Engineer: The target is a limonene-1,2-epoxide hydrolase domain-containing protein from Tsukamurella: MRRPRHIGTIDPVNNFPLWSPQDVAERFVDALGSGDYEIAEQLLAKNVVYRRTGGRPLRGRAAIARHFRWHARTRVAMQAVLLASEQSDGAALTERVTALVYGPLCFQFRVHGTFEVDGGRIVAWRDEADVRDVAKAVARAVAGAVYAPARPTLPRAAV

The starting design is an 87-residue minibinder: MSRKVRRYSEEEAELLRAYRPRHSPSGRLYNRMRRVIVDAGLGEPAPSYRAALLALARRFASLSPEEEEAEVERAEEEYARRRARRR

In silico complex, binder last:
Amino acid sequence: MRRPRHIGTIDPVNNFPLWSPQDVAERFVDALGSGDYEIAEQLLAKNVVYRRTGGRPLRGRAAIARHFRWHARTRVAMQAVLLASEQSDGAALTERVTALVYGPLCFQFRVHGTFEVDGGRIVAWRDEADVRDVAKAVARAVAGAVYAPARPTLPRAAV
Amino acid sequence: MSRKVRRYSEEEAELLRAYRPRHSPSGRLYNRMRRVIVDAGLGEPAPSYRAALLALARRFASLSPEEEEAEVERAEEEYARRRARRR
């Protein structure tokens, strides 16, 4: 028997969509950090809204997916390491370190992501970074470009 | 109950790091298997997504490269068969 079309779908083989909001958010961050943008896209609701510090909101799964594919084609490498997560009801809070790498420049800063999850899919995604962390990232990127021992490296998880 | 903080342990981080995409043949095979066994739900249930990832990584650590490839191909064929029946 087919499920109604208005129910959000991941194309599961078994009972895939029973993951908690925290599990969904962790899976999404891990997919971003490993460049698995197809997986990341599948975890988004069709009408998801992504809000980020210093940028316009991206509305809809298609707009976000186009953004991911654009990043995949640029010379700017994006990496992420999930540090922690916490769940509160239908929302998940995450903490990760993101690195943007372009040539000798490495901008590494902490990001706090908040995800609202409904029916196993992300319906709202907000990324926030502390201004002090961003300022440190700029300073370290400049120092690392001219002095290799100062160049940031991604932390290993749980270290 | 709905407030859980999770962090990677050093052991877990090292194990999962060995299977990062784009770094090794085994890592690419691991990610193909993850998409089918974990993300699409072909495998056994796990208590969390993280637990499923770690279980798969531990399984891959015990396999030869040939065994990894054979298991991935088998899993992908089964997934394709299930998708075809749904269409």

How does it sit?

Analyst: All structures and binding effects here are computed predictions, not measurements. The binder's short strand pairs with the target's S85 through the backbone of R6, whose side chain forms salt bridges with target D23 and E26. On the binder's second helix, R34 pairs with target D36, and D39 with target R27. Its third helix sets Y49 against target D23 and R27, and R50 against D30, while its fourth reaches the target loop from D11 to V13.

Engineer: The first trial is A46->L, in a binder loop. What happens?

Analyst: It is predicted to be deleterious. Alanine has no stable contact with the target, and the leucine variant cannot be placed reliably. The larger side chain may not fit, though no contact shows this. The starting design remains the parent sequence, on which the next mutation is made.

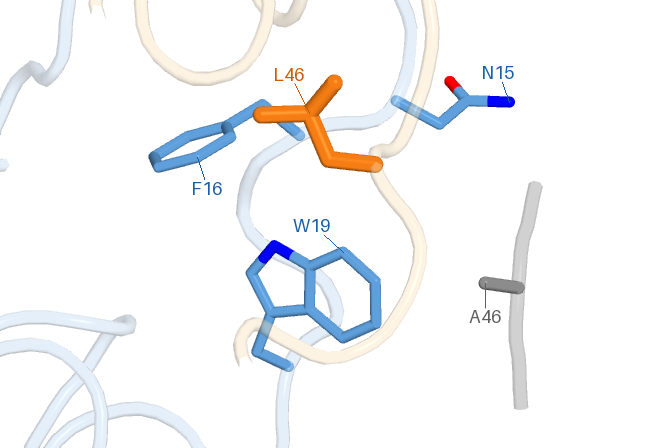
A46->L is overlaid on the earlier pose near target N15, F16 and W19, with the old side chain gray, the new one orange and target residues blue. Each close-up shows one of several predicted models, with close polar atoms joined by dashes; the text counts only contacts that most of the models share.

Engineer: What about R6->L, in the strand?

Analyst: That is predicted to be neutral, and is not kept. Arginine's salt bridges and backbone pairing go, leaving leucine grazing target E26 and L83 to S85. The pose shifts and binder R17 settles against target R156, which may partly compensate.

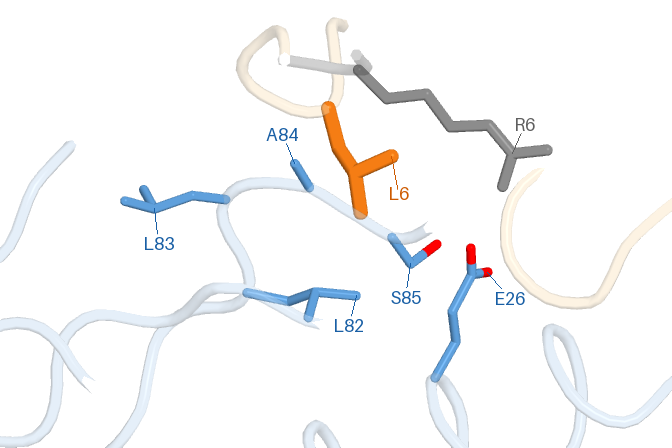
R6->L is shown with target E26 and L82 to S85, the old binder overlaid on the new pose.

Engineer: And Y30->F, in the second helix?

Analyst: This mutation is predicted to be strongly beneficial and enters the parent sequence. Neither ring makes a lasting target contact. Elsewhere, binder V38 gains a backbone hydrogen bond to target N15 and binder Y49 a hydrogen bond to target D30, while binder R34 loses its salt bridge to D36. Removing the hydroxyl perhaps acts indirectly, through the binder's own packing.

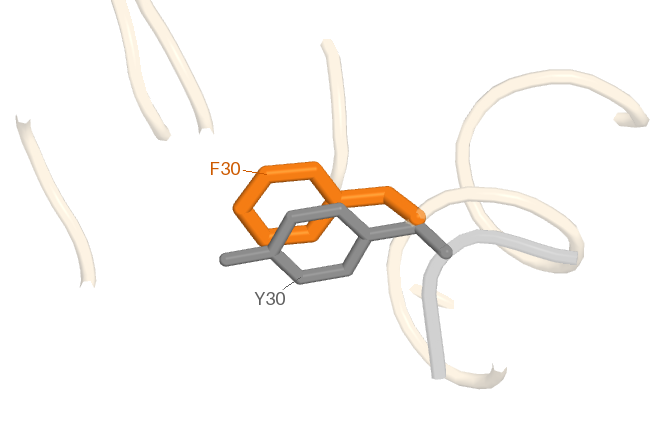
Y30->F is shown with no target residue near enough to draw.

Engineer: How does its neighbor fare with N31->R?

Analyst: It is predicted to be deleterious, so N31 stays. Asparagine brushes target D36, whereas arginine only skims S34 and forms no salt bridge. Binder V38 loses its bond to target N15, and binder D39 its packing against R27, suggesting that the longer side chain unsettles the helix.

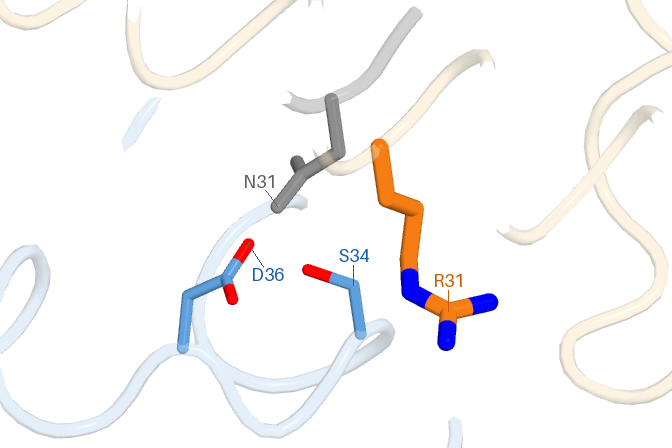
N31->R appears beside target S34 and D36.

Engineer: Further along that helix, what does V38->D do?

Analyst: The effect is predicted to be strongly deleterious, and the mutation is dropped. Valine rests against target W19 and makes the backbone bond to N15; with aspartate, no dependable pose emerges. Putting a charge against that aromatic ring is probably costly.

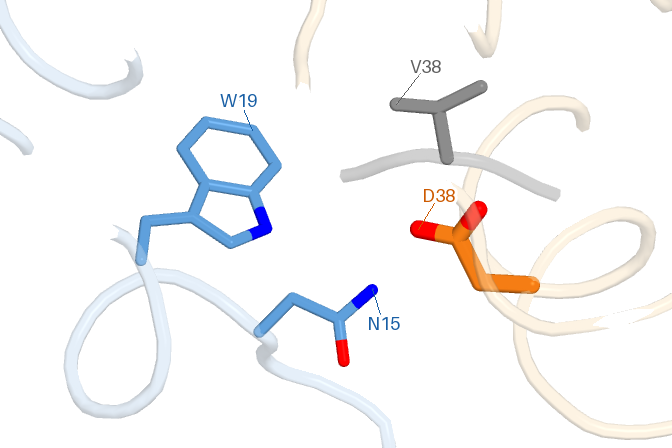
V38->D is overlaid on the earlier pose beside target N15 and W19.

Engineer: What about A18->R, in the first helix?

Analyst: It is predicted to be beneficial and joins Y30->F in the parent sequence. Neither residue holds a target contact, so the effect seems indirect. Binder P21 now lies against target S34, binder N31 hydrogen-bonds to target D36, and binder A40 gains a backbone bond to target N14.

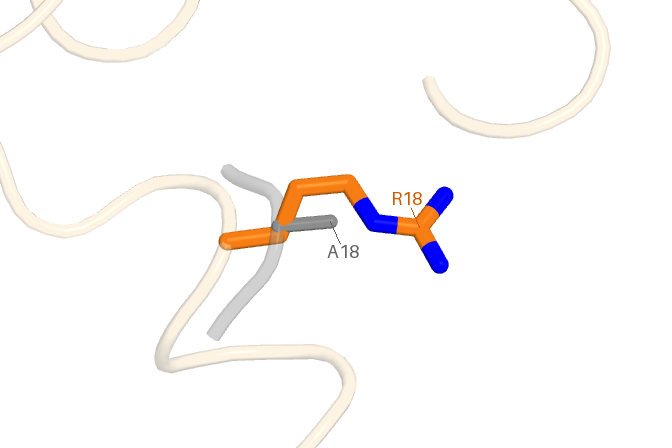
A18->R is shown with no target residue within drawing range.

Engineer: Back in the strand, how does R6->Y compare?

Analyst: This trial is predicted to be deleterious, and arginine stays. Tyrosine gives up the links to target D23, E26 and S85 for glancing contact with L83 and A84. The pose shifts, and bonds to target D11, N14 and N15 disappear. Since leucine also removes the charge without a clear penalty, those distant losses may be what matters.

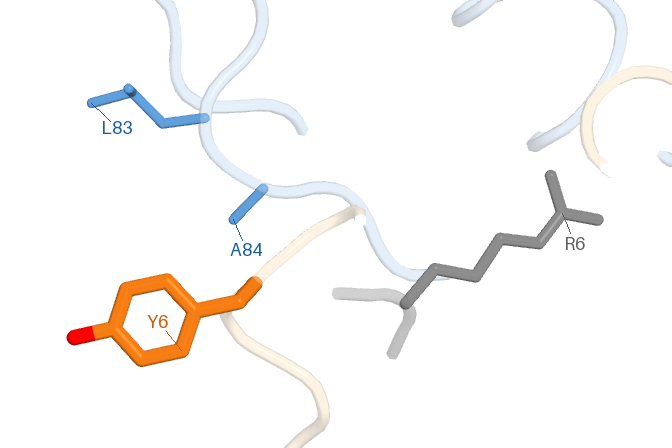
R6->Y is shown with target L83 and A84, the old binder overlaid on the new pose.

Engineer: And D39->L, in the second helix?

Analyst: Leucine is predicted to be strongly deleterious and is discarded. Aspartate nestles among target F16, R27 and I39, forming a salt bridge with R27. Leucine keeps I39 but otherwise lies along target I7 to I10, and binder V38 leaves target W19. Binder R34 regains its pairing with target D36, but that and the new packing apparently cannot replace what is lost.

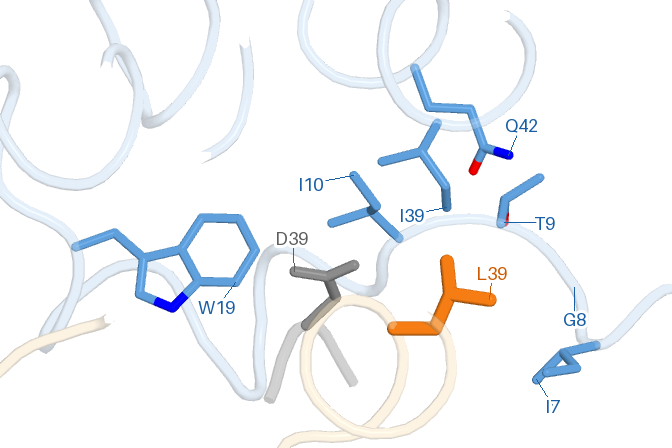
D39->L appears with target I7 to I10, W19, I39 and Q42.

Engineer: What does V38->D do now that the parent sequence carries R18?

Analyst: Again it is predicted to be strongly deleterious, so valine remains. This time aspartate pairs with target R27 in a shifted pose, touching F16 and bonding to N15 through the backbone. However, the packing against target W19 goes, and binder D39 loses target F16. A new salt bridge seems a poor trade for that nonpolar fit.

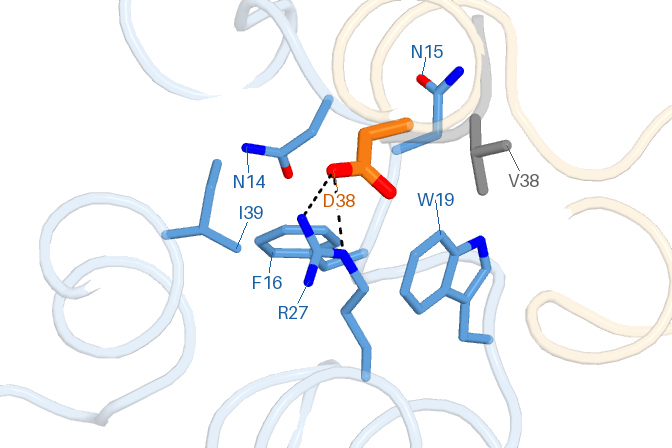
V38->D is shown among target N14, N15, F16, W19, R27 and I39.

Engineer: How about E76->D, in the fourth helix?

Analyst: Shortening this acid is predicted to be deleterious, and E76 is retained. Glutamate lightly touches target R5 and I7, while aspartate sits against I7. Target D11 swaps binder R86 for R83, and hydrogen bonds to target D36 and N14 vanish as one to S34 appears. The cost may lie in this wider rearrangement.

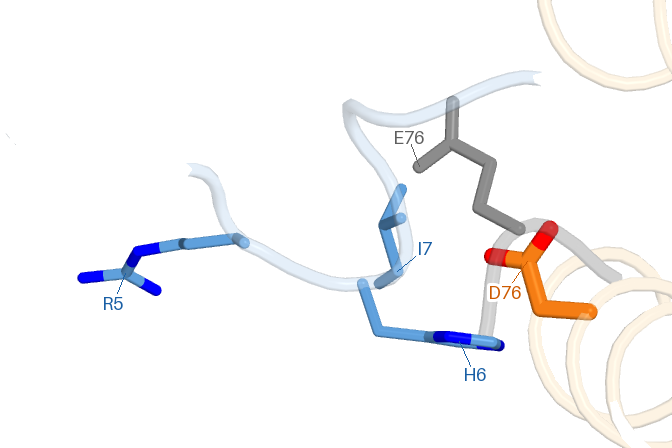
E76->D appears beside target R5, H6 and I7.

Engineer: What follows from R50->T, in the third helix?

Analyst: It is predicted to be strongly deleterious and is set aside. In the parent sequence, R50 now forms its salt bridge with target E26. The threonine variant has no reliable placement, plausibly because a short, uncharged side chain cannot maintain that link.

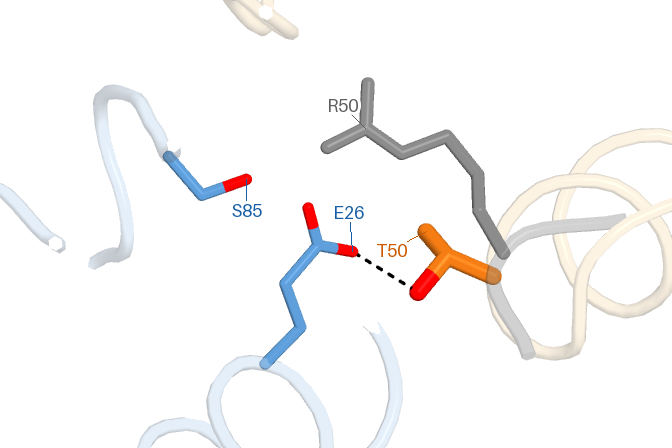
R50->T is shown with target E26 and S85.

Engineer: And R17->S, in the first helix?

Analyst: That change is predicted to be neutral, leaving the parent sequence as it is. Arginine sits close to another positive charge, target R156. Serine rests against R156 without that repulsion, and binder R83 gains a bond to the backbone of target T9, yet no clear advantage results.

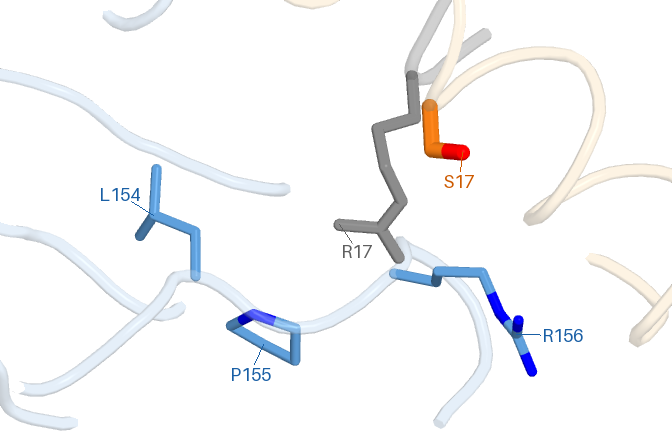
R17->S appears near target L154, P155 and R156.

Engineer: What about S9->Y, in the loop after the strand?

Analyst: Tyrosine here is predicted to be strongly deleterious and is not adopted. Serine has no persistent target contact, and the variant lacks a trustworthy pose. Crowding is possible, but the contacts do not explain the result.

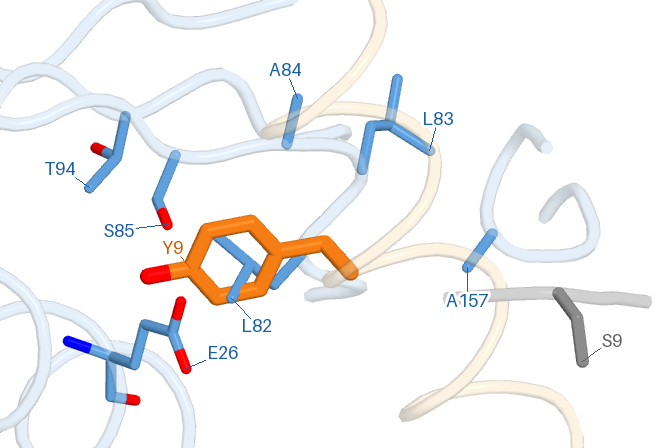
S9->Y is overlaid on the earlier pose near target E26, L82 to S85, T94 and A157.

Engineer: How does P21->L fare, in the loop after the first helix?

Analyst: It is predicted to be deleterious, so proline stays. Proline leans on target S34, whereas leucine meets L154, and contacts with target I7, D11 and N14 are lost elsewhere. Proline's rigidity may help hold the binder in position.

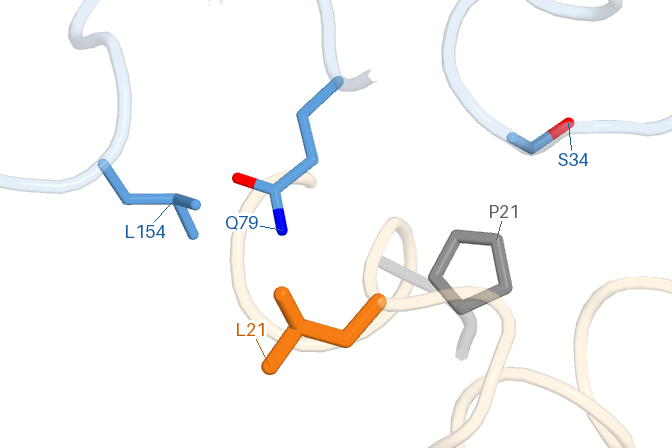
P21->L is shown with target S34, Q79 and L154.

Engineer: And Y8->N, just past the strand?

Analyst: This mutation is predicted to be strongly deleterious and is left out. Tyrosine covers target L82; asparagine instead hydrogen-bonds to the target's tail at A158 and V159. Packing against target A84, E86 and A157 also goes, suggesting that the ring helps seat this whole stretch.

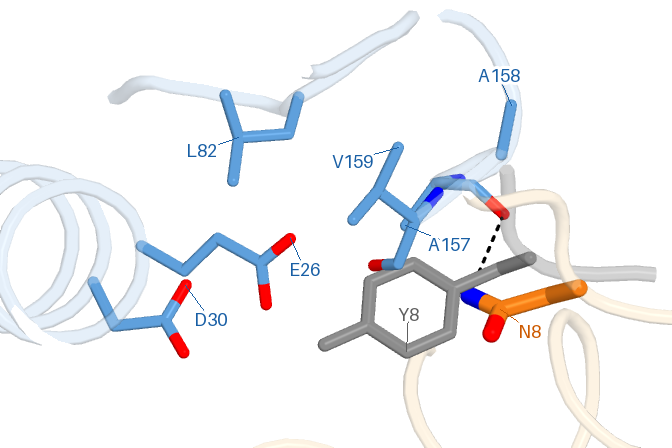
Y8->N appears with target E26, D30, L82 and A157 to V159.

Engineer: Returning to the second helix, what does N31->L do?

Analyst: The swap is predicted to be strongly deleterious, and N31 is kept. Asparagine now hydrogen-bonds to target D36, which leucine's side chain cannot do; it merely grazes S34 and D36. Binder A40 also loses its bond to target N14. Together with the arginine trial, this suggests a preference for a compact polar residue.

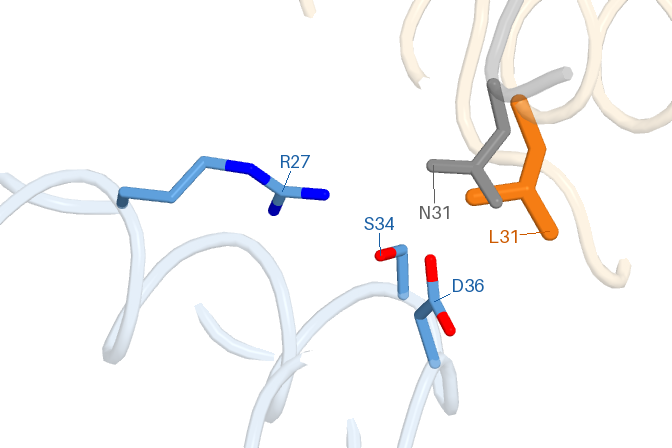
N31->L is shown beside target R27, S34 and D36.

Engineer: What about V36->M, on the same helix?

Analyst: It is predicted to be strongly deleterious and goes no further. Valine only brushes target I7, and the methionine variant cannot be positioned with confidence. So slight a contact explains little, though the longer chain might disturb the binder's own packing.

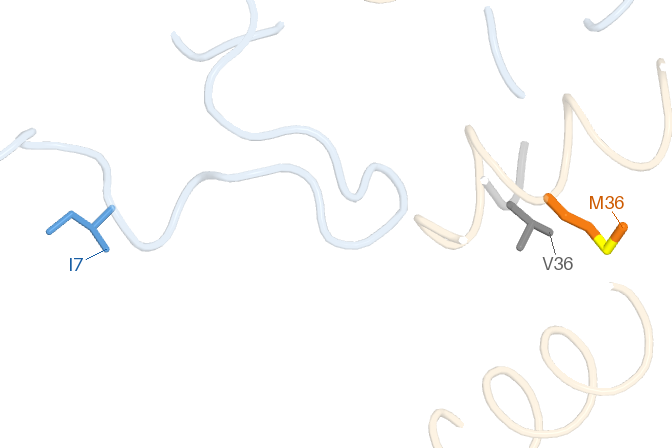
V36->M appears near target I7.

Engineer: And Y49->A, in the third helix?

Analyst: Alanine is predicted to be strongly deleterious, so tyrosine remains. Y49 lies across target W19, D23, E26, R27 and D30, with a backbone hydrogen bond to D23 and another hydrogen bond to D30. The variant finds no convincing pose, probably because a methyl group cannot fill that broad patch.

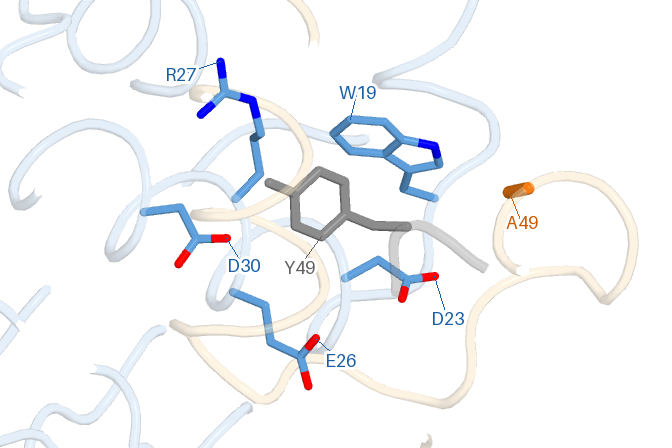
Y49->A is overlaid on the earlier pose with target W19, D23, E26, R27 and D30.

Engineer: Which design comes out best overall?

Analyst: The one carrying Y30->F and A18->R, which together are predicted to be strongly beneficial relative to the start. Its interface is modelled with confidence, and its sequence is: MSRKVRRYSEEEAELLRRYRPRHSPSGRLFNRMRRVIVDAGLGEPAPSYRAALLALARRFASLSPEEEEAEVERAEEEYARRRARRR

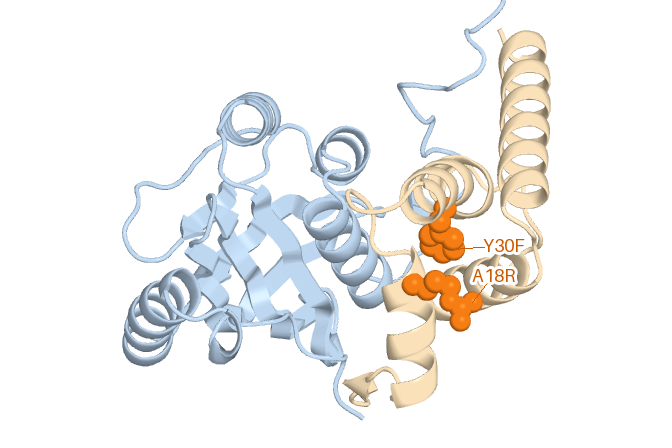
The final complex shows the target in pale blue and the binder in pale orange, with the changed side chains F30 and R18 as orange spheres.

Engineer: What does this target want from a binder?

Analyst: The predictions favor complementary charges along the target's D23 to D30 helix, with nonpolar packing beside them. On the binder, that means a large, hydrogen-bonding aromatic at Y49, an acid at D39 facing target R27, a long positive side chain at R50 facing target E26, and nonpolar V38 against target W19. They also favor binder Y8 on target L82, compact polar N31 at target D36, and proline at position 21. Binder R6 tolerates leucine better than tyrosine.

Away from direct contact, the predictions prefer phenylalanine at binder position 30 and arginine at 18. They disfavor an acid at 38, shortening E76, and the bulkier replacements tried at S9, V36 and A46, where little contact with the target does not imply freedom to change.